Tuning a minibinder against a fungal kinase-like domain

A tryptophan, presenting its broad indole ring from a helix, was the most distinctive residue of this site. The target was a kinase-like domain-containing protein from leotiomyceta, and the binder was a 64-residue miniprotein. All structures and binding effects described here came from computational prediction, and none was measured.

Target sequence: MMAPQERNTNVQLLACLVDDDDTSNSDYRFLVDGPYVKYVSKAPGTFLGAEEDRTFEPTLLGELLPSFPAGDWNQGFVARDPEAGKATFVRTETVHLAGIQNCWHPVKLNELEFTRQERVRQRVHFSTHPEVEGGRPVLIKLAVWPWEIPFIEVETAAYQWISGSEIGPKFLGHLTEGKDGRVVGFVAE

Starting binder: GYHYLDIYKVPEEDLDELISILRDYMVEKMGFTEDELPDEDEDVIKYVLENDEGMGDVLEIILN

Modelled complex:
Amino acid sequence: MMAPQERNTNVQLLACLVDDDDTSNSDYRFLVDGPYVKYVSKAPGTFLGAEEDRTFEPTLLGELLPSFPAGDWNQGFVARDPEAGKATFVRTETVHLAGIQNCWHPVKLNELEFTRQERVRQRVHFSTHPEVEGGRPVLIKLAVWPWEIPFIEVETAAYQWISGSEIGPKFLGHLTEGKDGRVVGFVAE
Amino acid sequence: GYHYLDIYKVPEEDLDELISILRDYMVEKMGFTEDELPDEDEDVIKYVLENDEGMGDVLEIILN
């Protein structure tokens, strides 16, 4: 029989914001049973021990996370269960996660279908998609956390303003979180 | 070519169009009147880059 590693074999870490001091919540973004994206917030002290500031590492995080509950939730909360002495999901819920509102371009592309090749700068990657620019590298910019959406919103509007010109990178479309999900970024050439 | 404005890495013919776009942006989105616009093209670029978060981000890409 397989070892405890069978826990969460359907879960892949996509992104995280780990609080190094473990004094506020850390946030994690997962792909679950592809194509579903789920967010998990963990309370300070959840992983009791020195390893909490390294939970950006998928292997360590995988050893510390409790089994993901079933169901169609998209936001979970993990905290330490003092009676069990380990991390547990204390709450799951389905929340409306805001995306950008000004979806001015007719093209929408599922960000999960892109293959990231190289990080250019924060939130910006060279990436490929077989149906985009003949598979040549393009730039994608993503801001998936709710507090980051306003920054992507204003940049998207700026691209709309310049879109009638030949100046700068071409805006190729919006990026969605999953096939029909909220808009969290854009593609530029 | 690029040699005219090497520090901005924008072709000369595109620079005039960029400045026109930014002047229109300042009037329509940033609350300027035509009389309030900077006289110098470089001041237009600098002002938008420093004072408008969205277009500033786009300009950083265009100018680099």
């Amino acid at each position: 029989m397989m070892a405890p590693q069978e826990r969460n074999t359907n879960v892949q870490l996509l992104a995280c914001l780990v609080d190094d001091d473990d004094t506020s919540n850390s946030d994690y973004r997962f792909l679950v049973d592809g194509p579903y994206v789920k967010y998990v917030s963990k309370a300070p002290g959840t992983f009791l021990g020195a390893e909490e500031d390294r939970t950006f590492e998928p292997t360590l995080l995988g050893e510390l996370l409790p089994s993901f509950p079933a169901g169609d939730w998209n936001q979970g909360f993990v905290a330490r269960d003092p009676e069990a002495g380990k991390a547990t999901f204390v709450r799951t819920e389905t929340v409306h996660l805001a995306g950008i509102q000004n979806c001015w371009h007719p093209v929408k592309l599922n960000e999960l279908e892109f293959t990231r090749q190289e990080r250019v700068r924060q939130r910006v990657h060279f990436s490929t998609h077989p149906e985009v620019e003949g598979g040549r590298p393009v730039l994608i910019k993503l801001a998936v956390w709710p507090w980051e959406i306003p920054f992507i919103e204003v940049e998207t509007a700026a691209y709309q303003w310049i879109s009638g010109s030949e100046i700068g990178p071409k805006f190729l479309g919006h990026l969605t979180e999953g096939k029909d999900g909220r808009v969290v970024g854009f593609v530029a050439e | 070519g690029y040699h005219y404005l090497d520090i901005y890495k924008v072709p000369e013919e595109d620079l005039d169009e960029l400045i026109s776009i930014l002047r229109d942006y300042m009037v329509e989105k940033m609350g300027f009147t035509e009389d309030e616009l900077p006289d110098e093209d470089e001041d237009v670029i600098k002002y938008v880059l420093e004072n408008d978060e969205g277009m500033g981000d786009v300009l950083e890409i265009i100018l680099n």

The tryptophan was W161, part of a helical stretch of the target that also included F151, E155, A158, Y159 and I162, followed by a loop carrying I167, G168 and P169. The binder's first helix lay against W161 and I167, while its third reached from F151 to the loop. Each design was built on the current lead, initially the starting binder, and compared with it. Mutations always refer to the binder.

The first design combined L18M, I21L and K29Y, which together were a large setback for predicted binding. All three sat in the first helix, where L18 had rested on the target's I167, I21 had shared a backbone hydrogen bond with W161, and K29 had lain against W161. The variant could not be placed reliably on the target, so there were no new contacts to read and no single mutation to blame.

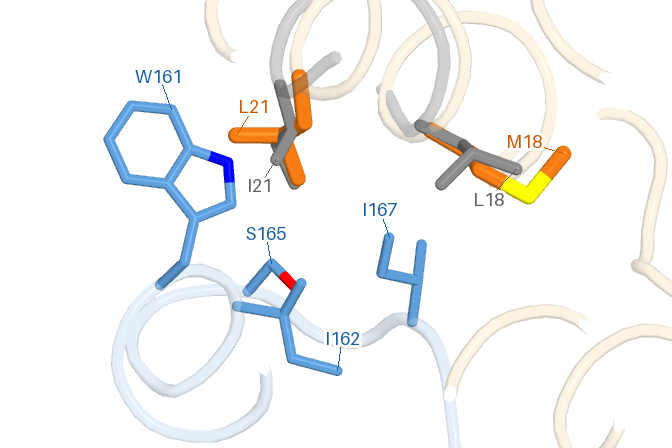
I21L and L18M near target residues W161, I162, S165 and I167, with old side chains in gray, new ones in orange and target residues in blue. In every panel, a dashed line is a polar contact in that particular model; the text goes by what most predictions agree on, which may be fewer bonds.

Under I21L alone, predicted affinity stayed about the same, and the lead was unchanged. Leucine kept the hydrogen bond with W161, as is reasonable for a backbone interaction, although the binder's D14 lost its contact with I167. The previous loss therefore probably came from L18M, K29Y or the combination.

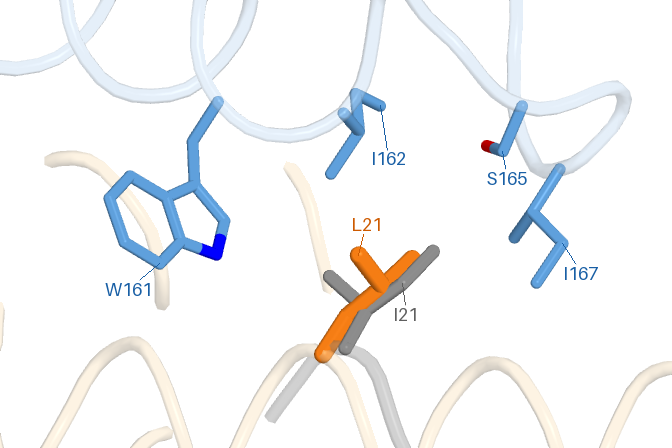
I21L beside the target's W161, I162, S165 and I167.

Given E17Q, L18F and E28Q, the variant was expected to fall short of the current lead. In the first helix, E17 and L18 had met the target's I167, and E28 had met W161. An aromatic ring at 18 may have been too bulky, but two negative charges were removed at the same time, and the modelled complex was too uncertain to separate these effects.

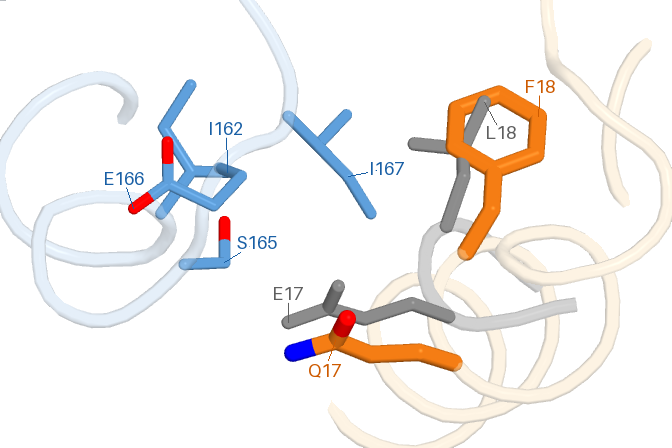
E17Q and L18F with target residues I162, S165, E166 and I167.

G1M seemed not to matter for predicted binding and was not kept. Neither glycine nor methionine made steady contact with the target from the binder's N-terminus, so the added hydrophobic side chain apparently had nothing to work with.

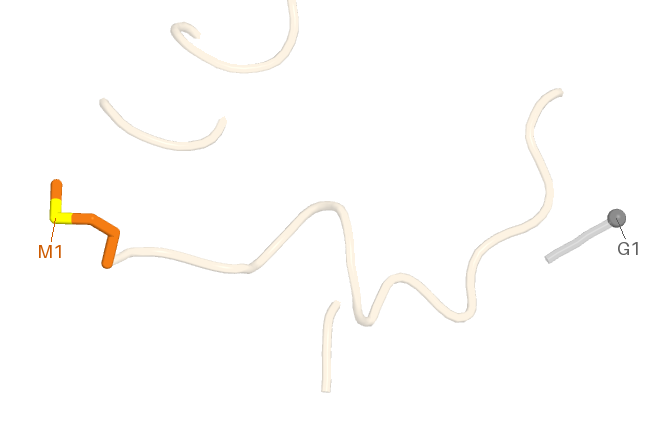
G1M, with the old binder laid onto the new pose and no target residue near enough to draw.

Bearing G54Y, the binder was predicted to bind much less strongly. G54, in the third helix, had just grazed the target's V154, E155 and A158, and the tyrosine variant had no dependable binding pose. A glycine facing another helix often allows a close approach, so the likely explanation was that the ring had no room.

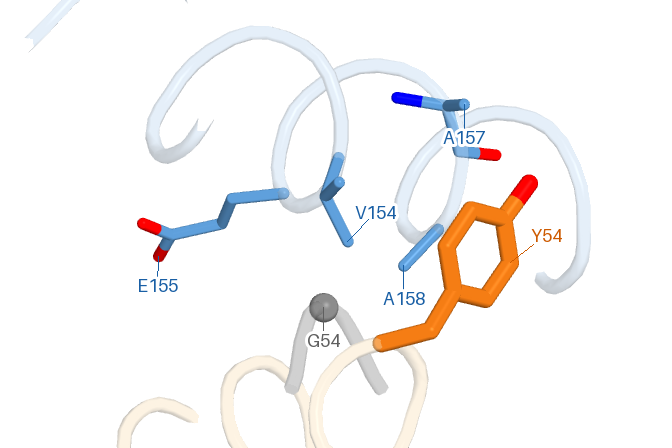
G54Y facing the target's V154, E155, A157 and A158.

Introduced together, E17L, E28I and E53M were a setback for computed binding. Each hydrophobic replacement kept the target partner of the original glutamate: I167 for position 17, W161 for 28 and F151 for 53. Elsewhere, however, the binder's D14 came away from I167, and I21 lost its hydrogen bond with W161. Making these contacts greasier had gained no new partners and may have shifted how the first helix sat.

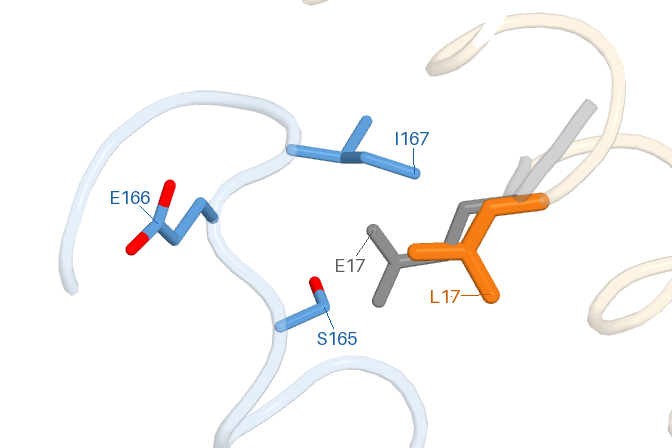
E17L next to target residues S165, E166 and I167.

Under I21V and V58H, predicted affinity dropped sharply. I21 had been hydrogen bonded to W161, and V58, in the third helix, had nestled against the target's Y159. No trustworthy complex emerged. A larger, polar histidine in that hydrophobic spot was a plausible cause, though shortening the side chain at 21 could also have contributed.

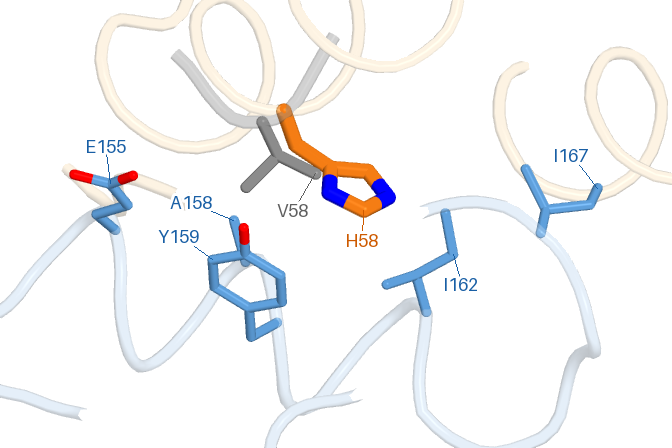
V58H near the target's E155, A158, Y159, I162 and I167, with the variant laid onto the earlier design's pose.

Given L18I and D57N, the variant was expected to surpass the current lead, and both mutations were carried forward. D57, in the third helix, had held a negative charge close to the target's equally negative E155. Asparagine, similar in size but neutral and able to donate hydrogen bonds, kept the contact and formed a hydrogen bond with E155. Isoleucine at 18 stayed against I167, as leucine had. Relief of charge repulsion was an attractive explanation, but this design could not divide the credit.

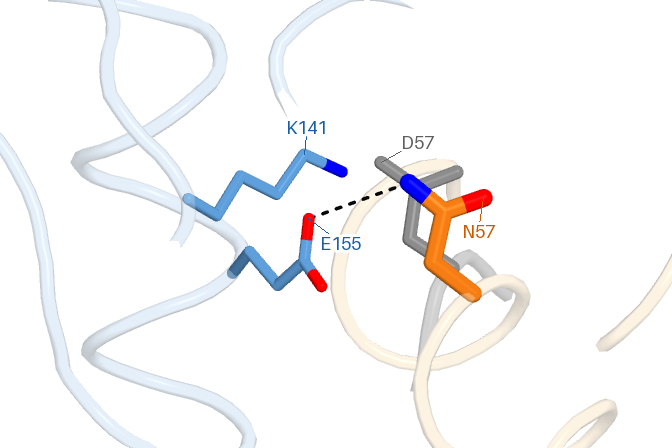
D57N with target residues K141 and E155.

The pair D24K and E53A seemed to hurt predicted binding, so neither was kept. In the first helix, D24 had only brushed the target's W161, and the longer lysine settled against it. In the third, alanine lost the contact that E53 had made with F151. That loss may have outweighed the new contact, although the charge reversal at 24 could have carried its own cost.

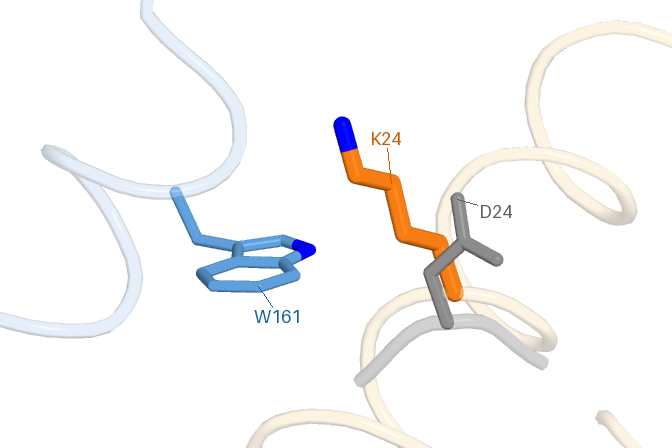
D24K beside the target's W161.

Bearing D14A, E53Q and I61A, the binder was predicted to bind more strongly, and this became the current lead. D14, by then only marginally in touch with the target's I167, gave way to an alanine with no steady contact. Glutamine at 53 preserved the contact with F151 without the charge. Alanine at 61, in the third helix, still reached P169, and the binder's V58 gained a contact with I162. Perhaps the smaller side chain let that helix sit closer, or shedding two acids suited a site containing E155 and E166. None of the three was tested alone.

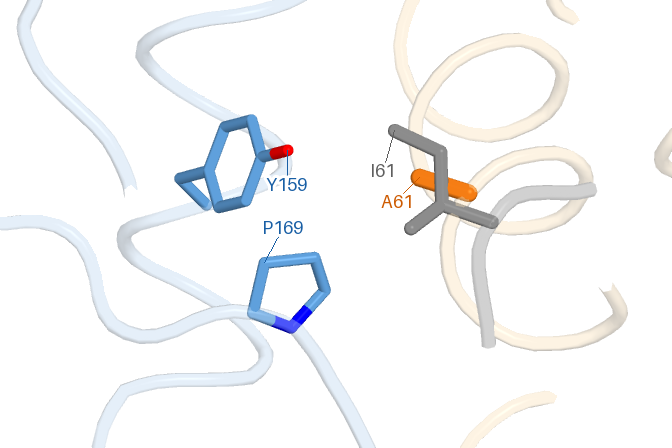
I61A with target residues Y159 and P169.

Introduced into this lead, the reversion I18L was a setback for predicted binding, so isoleucine stayed. Both isomers touched the target's I167, but with leucine the binder's I21 lost its own contact with I167. The branching of isoleucine apparently helped the two binder residues fit around that side chain together. This suggested that L18I had contributed to the earlier gain alongside D57N.

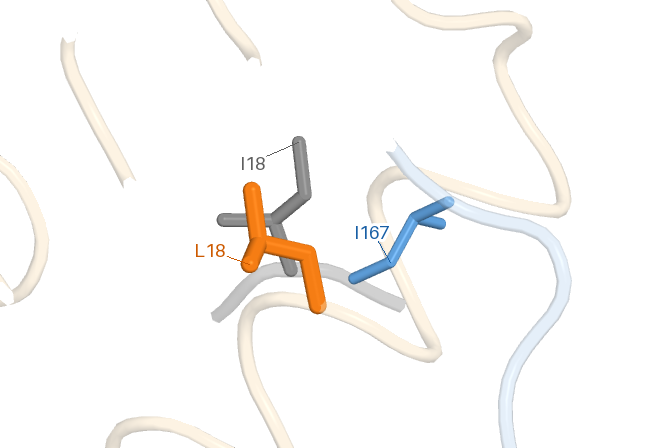
I18L against the target's I167.

Under E60R, computed affinity fell steeply. E60 sat in the third helix with no steady target contact, and the arginine variant could not be positioned with any certainty. The contacts did not explain this result. Reversing the charge may have disturbed the binder's own structure, but that was only a guess.

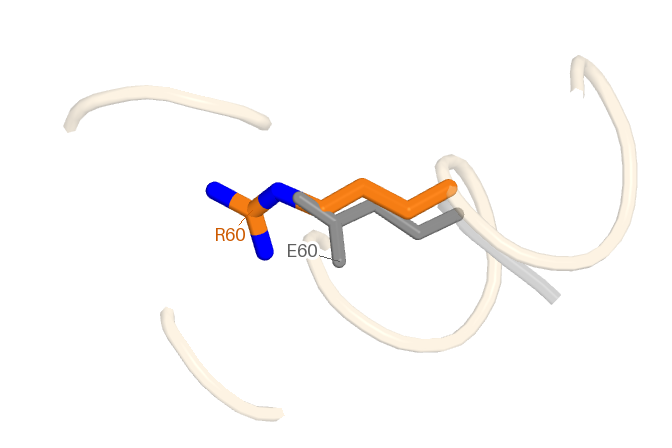
E60R, with the variant laid onto the earlier design's pose and no target residue within drawing range.

Given V10I, I21L and E60R, the variant was expected to fall far short of the current lead. V10, in the second strand, had no lasting contact with the target, nor did E60, while I21 had both its hydrogen bond with W161 and its contact with I167. Again the pose was unreliable. E60R had caused a large loss by itself, so little could be learned about the other two mutations.

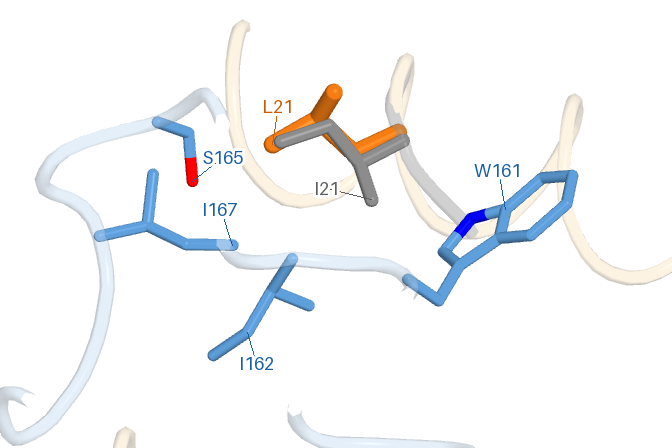
I21L near the target's W161, I162, S165 and I167, with the variant laid onto the earlier design's pose.

M55N seemed to hurt predicted binding severely. From the third helix, M55 had lain across the target's A158, W161 and I162, a nonpolar patch well suited to a long, flexible side chain. The asparagine variant gave no credible complex. A short polar amide probably could neither cover that patch nor find good hydrogen-bonding partners in it.

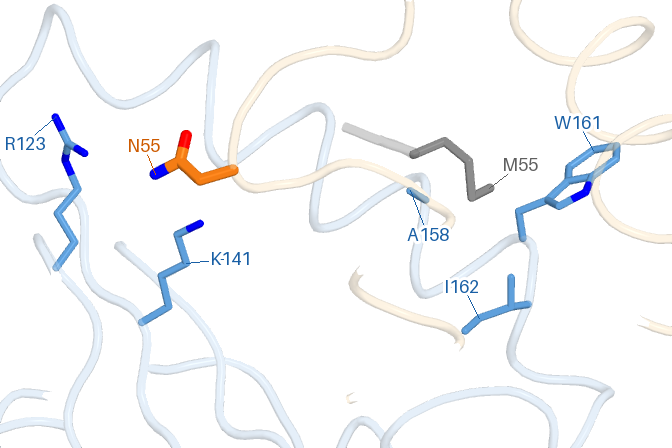
M55N among target residues R123, K141, A158, W161 and I162, with the variant laid onto the earlier design's pose.

Bearing I18F, D24I and M55V, the binder was predicted to bind far less strongly, and its placement was uncertain. The mutations replaced the isoleucine against the target's I167, the aspartate skimming W161 and the methionine spanning A158, W161 and I162. Valine was hydrophobic but may have lacked methionine's reach, and phenylalanine at 18 had now appeared in two weaker designs. Any of the three could have been responsible.

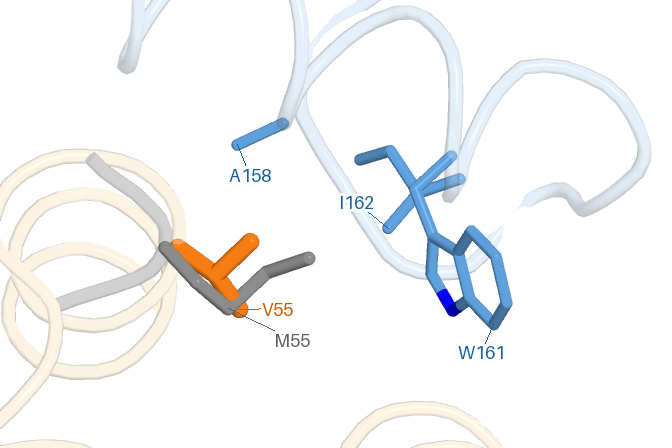
M55V facing the target's A158, W161 and I162, with the variant laid onto the earlier design's pose.

Introduced into the current lead, I19V was an improvement for predicted binding and was kept. Position 19 lay in the first helix, and neither isoleucine nor valine made steady contact with the target, so the contacts offered no explanation. Removing one carbon might have subtly adjusted the binder's internal packing.

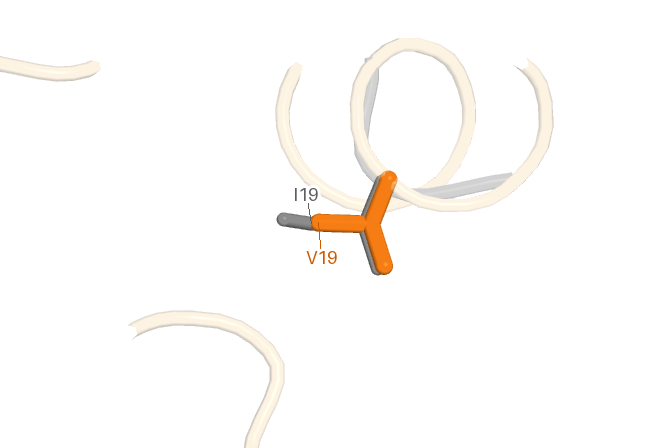
I19V, with no target residue close enough to draw.

That design was the best overall. It carried D14A, L18I, I19V, E53Q, D57N and I61A, had a confidently modelled interface, and was predicted to bind far better than the starting binder.

Final binder: GYHYLDIYKVPEEALDEIVSILRDYMVEKMGFTEDELPDEDEDVIKYVLENDQGMGNVLEAILN

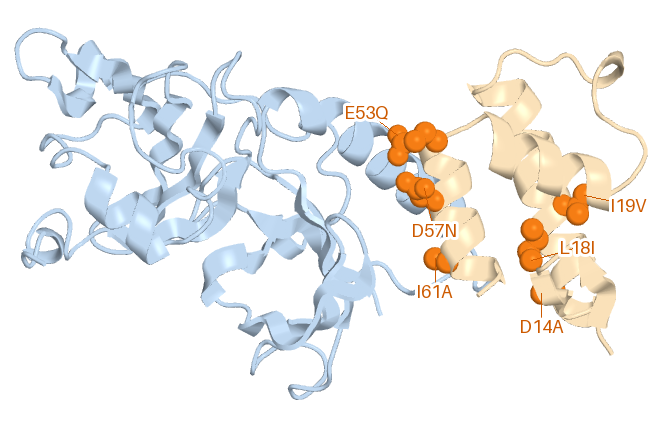
The whole final complex, with the target in pale blue, the binder in pale orange and the side chains that differ from the start as orange spheres.

For this target, the predictions favored a closely fitted hydrophobic center. Binder M55 covered A158, W161 and I162, and a small nonpolar V58 met A158, Y159 and I162. Around the target's I167, isoleucine was preferred to leucine at 18, supported by E17, I21 and I62. Position 21 also supplied the backbone hydrogen bond with W161 and accepted leucine in the starting binder, while Y25, E28 and K29 lay against the same tryptophan.

At the edges, the favored design had a neutral hydrogen-bond donor at 57 facing E155, a side chain long enough to reach F151 at 53, and alanine at 61 against P169, though these arrived in combinations. The predictions argued against bulk at G54, a short polar residue at 55 and arginine at 60. With less certainty, they also discouraged an acid beside E155, phenylalanine at 18, histidine at 58 and wholesale replacement of the contacting glutamates with hydrophobic residues. Positions outside the interface deserved attention too, since valine at 19 and glutamate at 60 were both favored without any steady contact with the target.